# Designing a minibinder against an OmpH family protein

Our starting design is a 90-residue minibinder that lays two helices and a short terminal strand against its target, an OmpH family outer membrane protein from Persephonella sp. Every structure and binding effect here is computed, and none is measured.

Target sequence: MDKFKFLKIFVLSLIFFSFSYATEIYYVNVFETINKSKMKGLAETVLKKKADQLAKKYKIDELKGKRQLNVDELNRYRAFINGINYYQSKVSDNISKVMAELMERFGKKYGYNVIVAEISVIYASPKYDKTEEFIKFVNSEISKNKSKIVKEIGNIR

Starting binder: SEIEELMERIEAVEQEMADNLDDISAEDPEELAELALQLILAAGDDNSEEEIKAVDEFLQQALNDYFFIQLESKIRKEARTGKRFIVINR

Backbone model:
């Protein structure tokens, strides 16, 4: 009879069983959180600020109300819209990064060891849906760090 | 009225953007530029300052709506590919 073999198997079983019990998986709807939190308003503010800057740069106020634009005016307008599209792409990526960072901090604060996006879930009980709590967390973080978050989402490197 | 007709034109363009989200790429700024140019030209050049302001507000809203449609698409893609929105803490 090999006592150390039984002990080894027993210890390995306890380790395996502990890993099997260790982790509940929670989920959040990331875009719903953006749309229902203060992040939506911050995004709109950052985008409007840059749109106003680009409108000044390309003198878009001079084109407003015109039914026909000459070639130079058309090119200026297209450059303005291209600038908006480029900046929107950068803000979109920055918001995505900030939301991922906030999701990590949210998990650490509340002891949620595994959180995934709702779209990745085929089926889960509503009790593991933490979207409403994440919305409140995002609102709290924005309230505490508004200037920093506004700079992070509007920063173009 | 002229403002109501312009608002209907702008709303039709916004709906076309929403219906063709996959065809309107964030990586194709010329399509966005052409759409916004159509919105500006729909405003006309004999309108009052109130009418011009109303068109500007609708244009700003259209660009915001386009942004959030594209943002949702980006977030969904990043989640599905596993690039972001998987948190594993210890």

The binder's second helix lies against target Leu69, Tyr77 and Ile81. Its third helix sets Phe67, Phe68, Leu71 and Ile75 into a largely hydrophobic surface that includes target Phe31, Leu47 and Ile95. Binder Phe85 then rests by target Met99 and Met103, and the tail pairs with the target strand around Ile115.

We make each trial's mutations in the current lead, the best design so far, and compare the two.

## Trial 1

We begin with p.Lys74Glu, p.Glu78Asp and p.Phe85Val, and predicted binding is greatly reduced. No reliable complex emerges, so we must reason from the old contacts. Binder Lys74 forms a salt bridge with target Asp93, which glutamate would repel. A shorter residue at 78 might miss target Ser96, and valine would fill less of Phe85's hydrophobic site. Any of these could contribute. We keep the starting design.

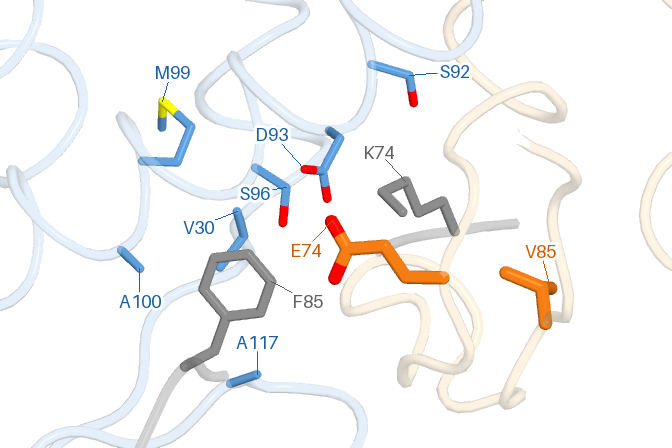
Binder p.Phe85Val and p.Lys74Glu, overlaid on the earlier pose near target Asp93 and Met99, with old side chains gray, new ones orange and target residues blue. Here and below, any dashes link polar atoms that lie close in one sampled model; only those that persist from model to model count as bonds in the text.

## Trial 2

Together, p.Asp56Gln, p.Leu71Trp and p.Glu72Asn are predicted to be severely damaging. The variant has no dependable placement. In the current lead, Leu71 nestles among target Phe31, Ile34, Ser92 and Ile95, where tryptophan may be too bulky. But we also remove Asp56's salt bridge to target Lys64 and shorten Glu72 beside target Phe31, so the cause stays open.

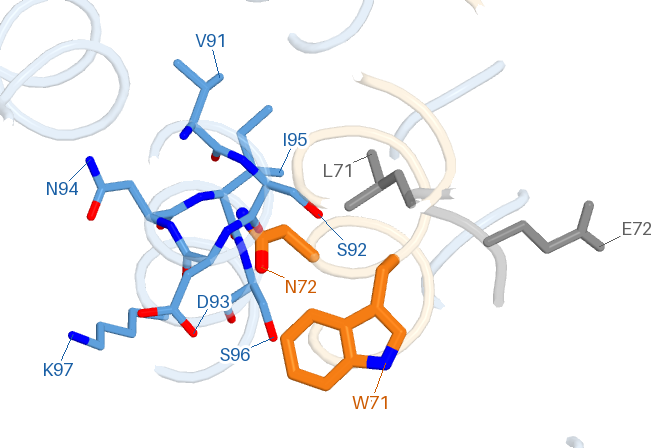
Binder p.Leu71Trp and p.Glu72Asn, overlaid on the earlier pose near target Ser92 and Ile95.

## Trial 3

The pair p.Phe67Ala and p.Phe85Ile is expected to reduce affinity sharply. Again the binder finds no convincing position. Its Phe67 ring normally covers target Leu47, Val91 and Ile95, which alanine could hardly reach, and isoleucine is a smaller, branched substitute for Phe85. Lost hydrophobic burial is a plausible explanation, at either site or both.

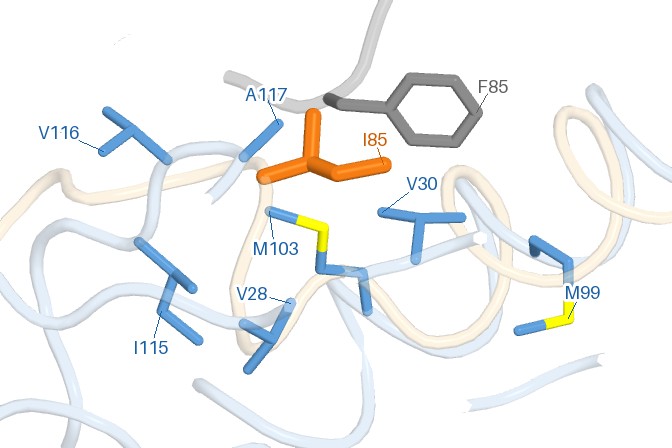
Binder p.Phe85Ile, overlaid on the earlier pose near target Val30, Met99 and Met103.

## Trial 4

With p.Leu41Tyr and p.Ile86Phe, predicted binding is essentially unchanged. Both original residues only graze the target. Tyrosine now lies against the target loop from Arg67 to Leu69, and phenylalanine against target Val116, while target Arg78 switches its salt bridge from binder Glu34 to Glu30. More contact does not guarantee a gain, and we stay with the starting design.

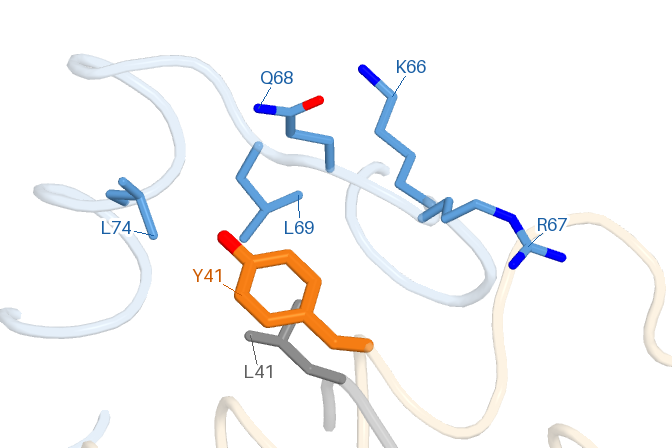
Binder p.Leu41Tyr beside target Arg67, Gln68 and Leu69.

## Trial 5

Next come p.Leu32Arg and p.Glu78Arg, which are predicted to be highly damaging. Binder Glu78 sits near the like-charged target Asp93, so arginine looks attractive on paper, yet no trustworthy complex forms. Arginine might disrupt the hydrogen bond to target Ser96 or repel target Lys97. Alternatively, replacing Leu32, which has no consistent target contact, might disturb the binder's own fold.

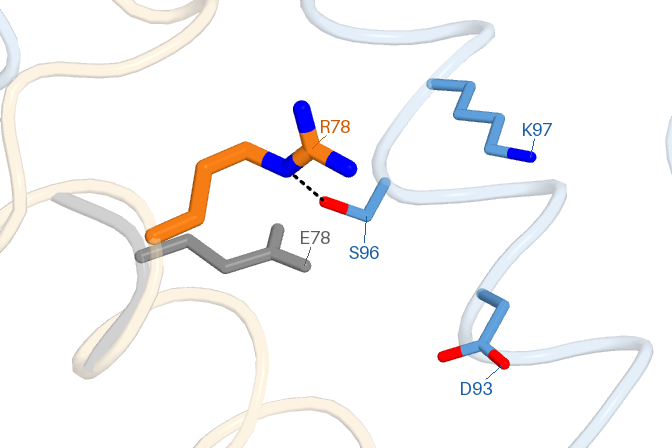
Binder p.Glu78Arg with target Asp93, Ser96 and Lys97.

## Trial 6

The combination p.Asp45Glu, p.Gln60Tyr and p.Tyr66Asn is predicted to be tolerated. Binder residue 45 loses its backbone hydrogen bond to target Gly65, residue 60 still only brushes target Lys48, and residue 66 gives up faint contacts with target Asn85 and Gln88. These interactions appear dispensable here, and the current lead stands.

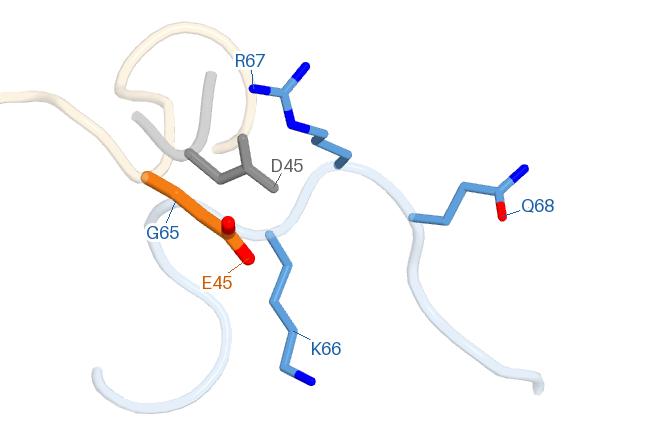
Binder p.Asp45Glu near target Gly65 and Arg67.

## Trial 7

Introducing p.Glu27Ala and p.Asn64Leu is expected to enhance affinity greatly. Binder Asn64 only skims target Glu44 and Leu47, whereas leucine settles against both and against target Lys48. Charged side chains have hydrocarbon stems, so with Leu47 they can cradle a nonpolar partner. Elsewhere, binder Ile40 meets target Leu63 and binder Glu2 pairs with target Arg67, while Pro29 leaves target Asn85.

Residue 27 has no regular target contact before or after, making Leu64 the likelier contributor, though it is not tested alone. Both mutations enter the current lead.

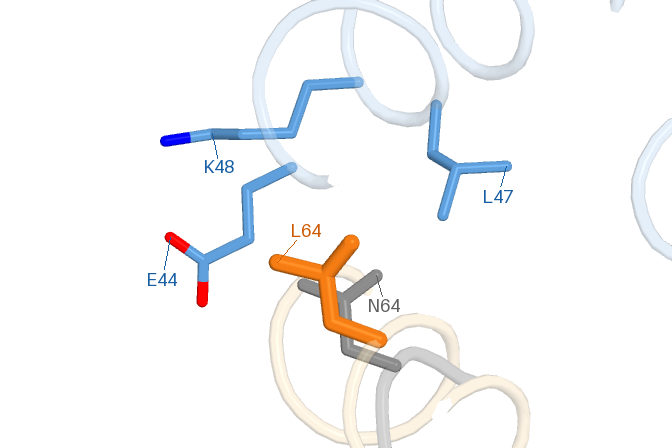
Binder p.Asn64Leu with target Glu44, Leu47 and Lys48.

## Trial 8

When we add p.Asp28Leu, p.Leu41Met and p.Gln70Lys, predicted binding is improved. Binder Gln70 has no lasting partner, but lysine hydrogen-bonds to target Asn85 and Gln88, whose amide oxygens suit a long donor. Binder Tyr66 also bonds to Asn85, although Glu2's salt bridge disappears. Met41 keeps the backbone bond to target Gly65 and trades target Leu63 for Gln68, while residue 28 stays off the interface. The new polar network may explain the gain, and we carry all three mutations forward.

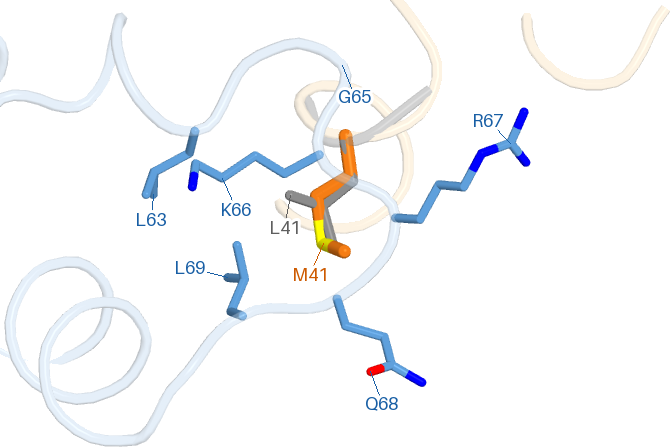
Binder p.Leu41Met along the target segment from Leu63 to Leu69.

## Trial 9

For p.Glu30Asp, p.Ala36Ser and p.Leu64His, predicted binding is about the same. The shorter Asp30 loses the salt bridge to target Arg78, and Ser36, like alanine, scarcely reaches target Tyr77. Histidine keeps only target Glu44 among leucine's neighbors. The contacts do not explain why this costs so little, but leucine is evidently not the only option at 64. The current lead stays.

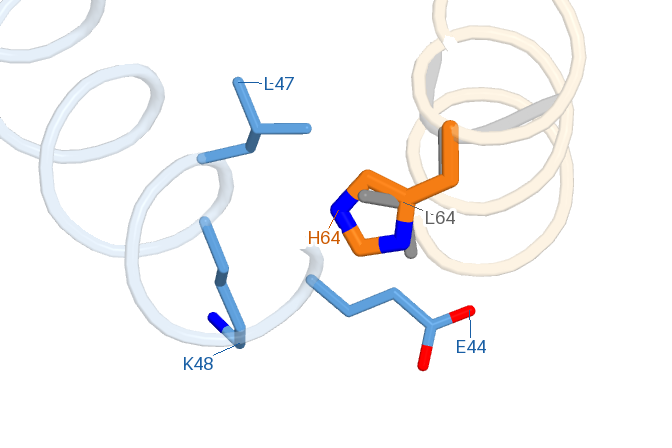
Binder p.Leu64His with target Glu44, Leu47 and Lys48.

## Trial 10

Combining p.Leu63Pro with p.Leu64Asp is expected to reduce affinity substantially. Binder residue 63 retains its backbone hydrogen bond to target Gln88 but loses target Ile84, and Asp64 leaves the patch around target Leu47. The binder's second helix also loses contacts with target Leu69 and Arg78. Proline may distort the third helix, and aspartate is a poor match for target Leu47 and the acidic Glu44. We cannot separate these effects.

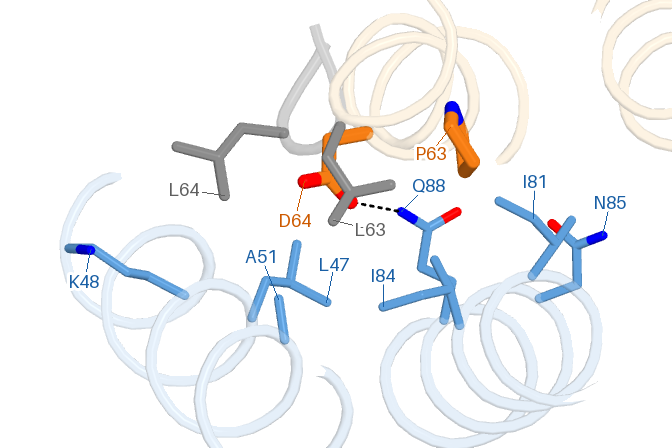
Binder p.Leu64Asp and p.Leu63Pro near target Leu47, Ile84 and Gln88.

## Trial 11

The mutations p.Pro29Glu and p.Met41Leu leave predicted binding much as it is. Residue 29 stays clear of the target, and the restored Leu41 regains target Leu63 while preserving the backbone bond to target Gly65. Binder Tyr66's hydrogen bond to target Asn85 lapses. This suggests that neither that bond nor methionine is central to the gain in trial 8. The current lead keeps Met41.

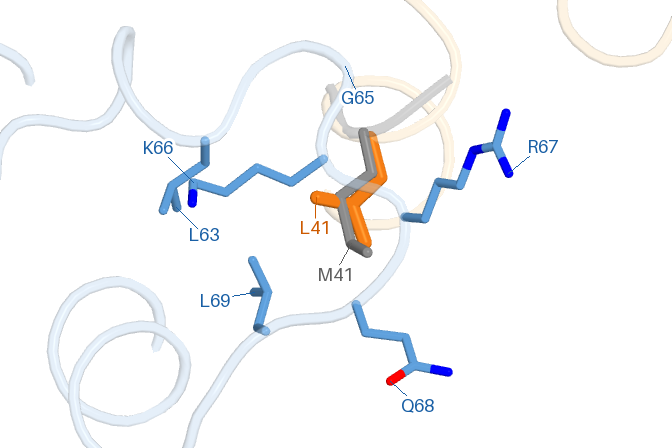
Binder p.Met41Leu with target Leu63, Gly65 and Leu69.

## Trial 12

Taken together, p.Ala36His, p.Leu64Phe and p.Arg80Val are predicted to be neutral. His36 gains a hydrogen bond to target Tyr77, Phe64 covers the same patch as leucine, and Val80 maintains contact with target Ile119. Binder Leu63 slips off target Ile84. Position 64 seems to accept several sizeable, uncharged side chains, but the current lead is unchanged.

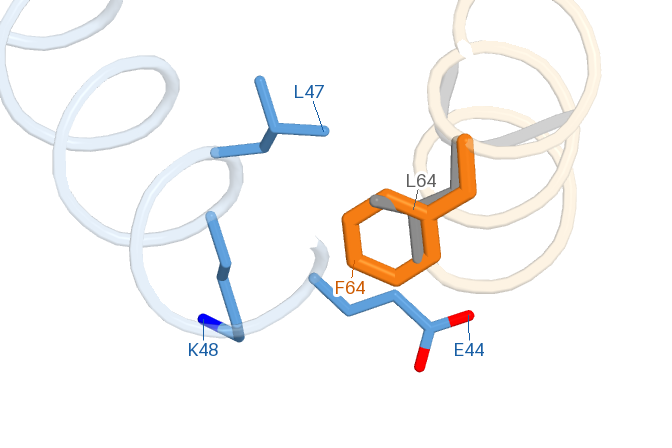
Binder p.Leu64Phe with target Glu44, Leu47 and Lys48.

## Trial 13

We try p.Gln60Glu with p.Glu72Tyr, and affinity is expected to hold steady. Glu60 makes a salt bridge with target Lys48 but also approaches the negative target Asp52, so attraction and repulsion may cancel. Tyr72 takes over the contact with target Phe31, while binder Ile75 loses its own. We keep neither mutation.

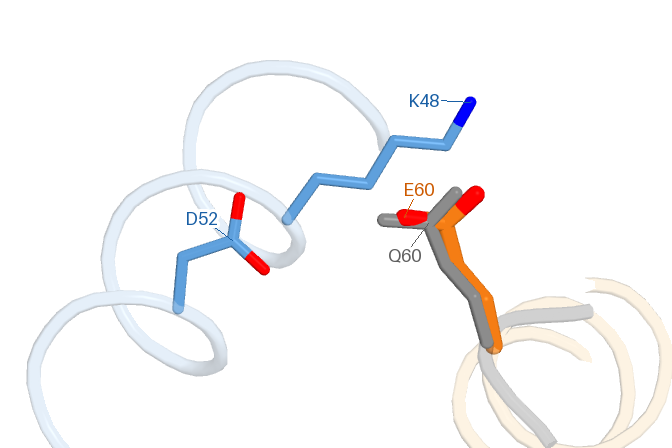
Binder p.Gln60Glu with target Lys48 and Asp52.

## Trial 14

With p.Phe67Met and p.Phe85Leu, predicted binding is reduced. Met67 still reaches target Leu47 and Gln88 and picks up Ile84, but loses Val91, Ser92 and Ile95. Leu85 retains only target Ala100, giving up the rest of its site and the backbone bond to target Ala117. Binder Lys70's bond to target Asn85 also goes. Hydrophobicity alone seems insufficient, and a broad ring may be needed at one or both positions. The phenylalanines stay.

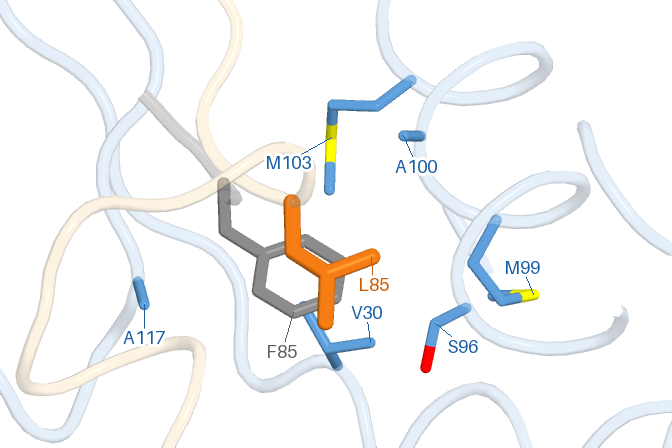
Binder p.Phe85Leu with target Val30, Met99, Ala100 and Met103.

## Trial 15

Making p.Ala36Phe and p.Gln60Ser is predicted to have little effect. Even phenylalanine at 36 makes only glancing contact with target Tyr77. The short Ser60 largely withdraws from target Lys48, and binder Leu63 loses target Ile84. Both mutated positions look permissive, and we retain the current lead.

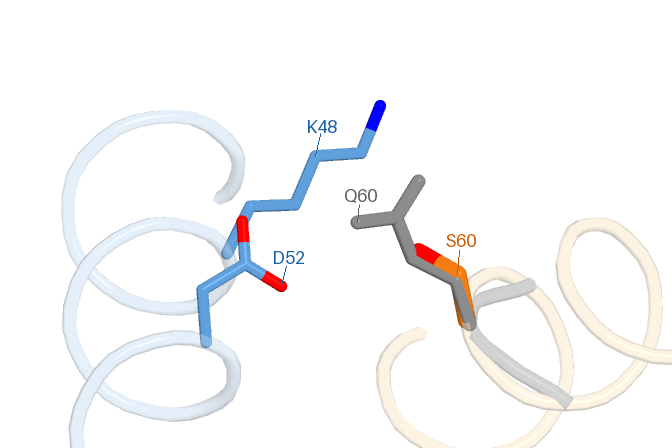
Binder p.Gln60Ser with target Lys48 and Asp52.

## Trial 16

After p.Arg80Phe and p.Ile88Tyr, predicted binding is effectively unchanged. Phe80 meets target Ile119 more loosely than arginine does. On the strand, Tyr88 finds target Val114, and binder Val87 adds contact with target Ile115. Small gains and losses may balance, and neither mutation is carried forward.

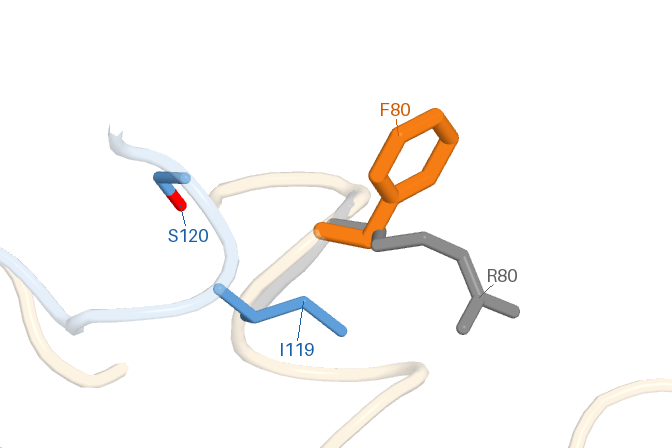
Binder p.Arg80Phe near target Ile119 and Ser120.

## Trial 17

The pairing of p.Phe67Trp and p.Lys74Tyr is predicted to be tolerated, without advantage. Trp67 keeps target Leu47 and Ile95 covered and hydrogen-bonds to target Ser92, though neighboring binder Phe68 loses target Ala43 and Glu44. Tyr74 replaces the salt bridge to target Asp93 with a hydrogen bond. Each substitute seems to preserve the essential role, a large ring at 67 and a donor at 74. The current lead remains.

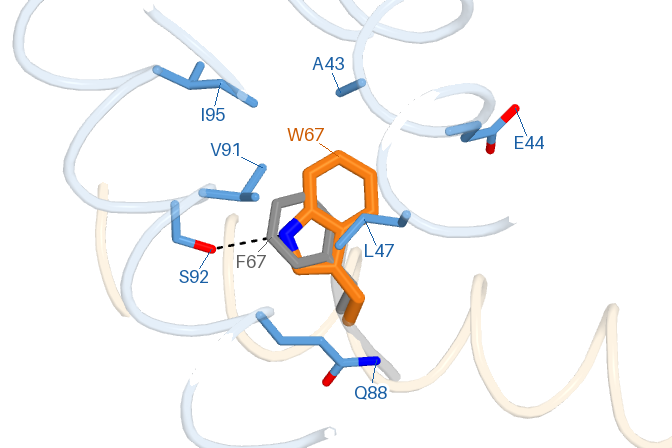
Binder p.Phe67Trp with target Leu47, Ser92 and Ile95.

## What this target wants

The best design comes from trial 8. It carries p.Glu27Ala, p.Asp28Leu, p.Leu41Met, p.Asn64Leu and p.Gln70Lys, and its predicted binding is far better than the starting design's.

Final binder: SEIEELMERIEAVEQEMADNLDDISAALPEELAELALQLIMAAGDDNSEEEIKAVDEFLQQALLDYFFIKLESKIRKEARTGKRFIVINR

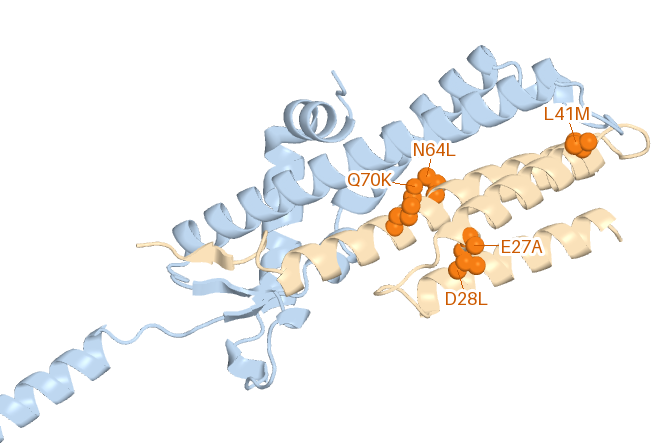
The final complex, with the target pale blue, the binder pale orange and side chains that differ from the start as orange spheres.

The predictions favor a hydrophobic face on the binder's third helix: a sizeable uncharged residue at 64 beside target Leu47, phenylalanine or tryptophan at 67, and the original Phe68, Leu71 and Ile75 around target Phe31. They also favor keeping Phe85 by target Met99 and Met103, next to the strand pairing through binder Val87 and Asn89.

Alongside that face, the preferred designs offer hydrogen-bond donors: lysine at 70 for target Asn85 and Gln88, and lysine or tyrosine at 74 for target Asp93. Binder positions 36, 41, 60 and 80 accept varied side chains.

The predictions argue against smaller aliphatic residues at 67 and 85, tryptophan at 71, proline at 63, acidic residues at 64 and 74, and replacing Glu78 with aspartate or arginine. Because these mutations all come in combinations, each individual warning remains an inference.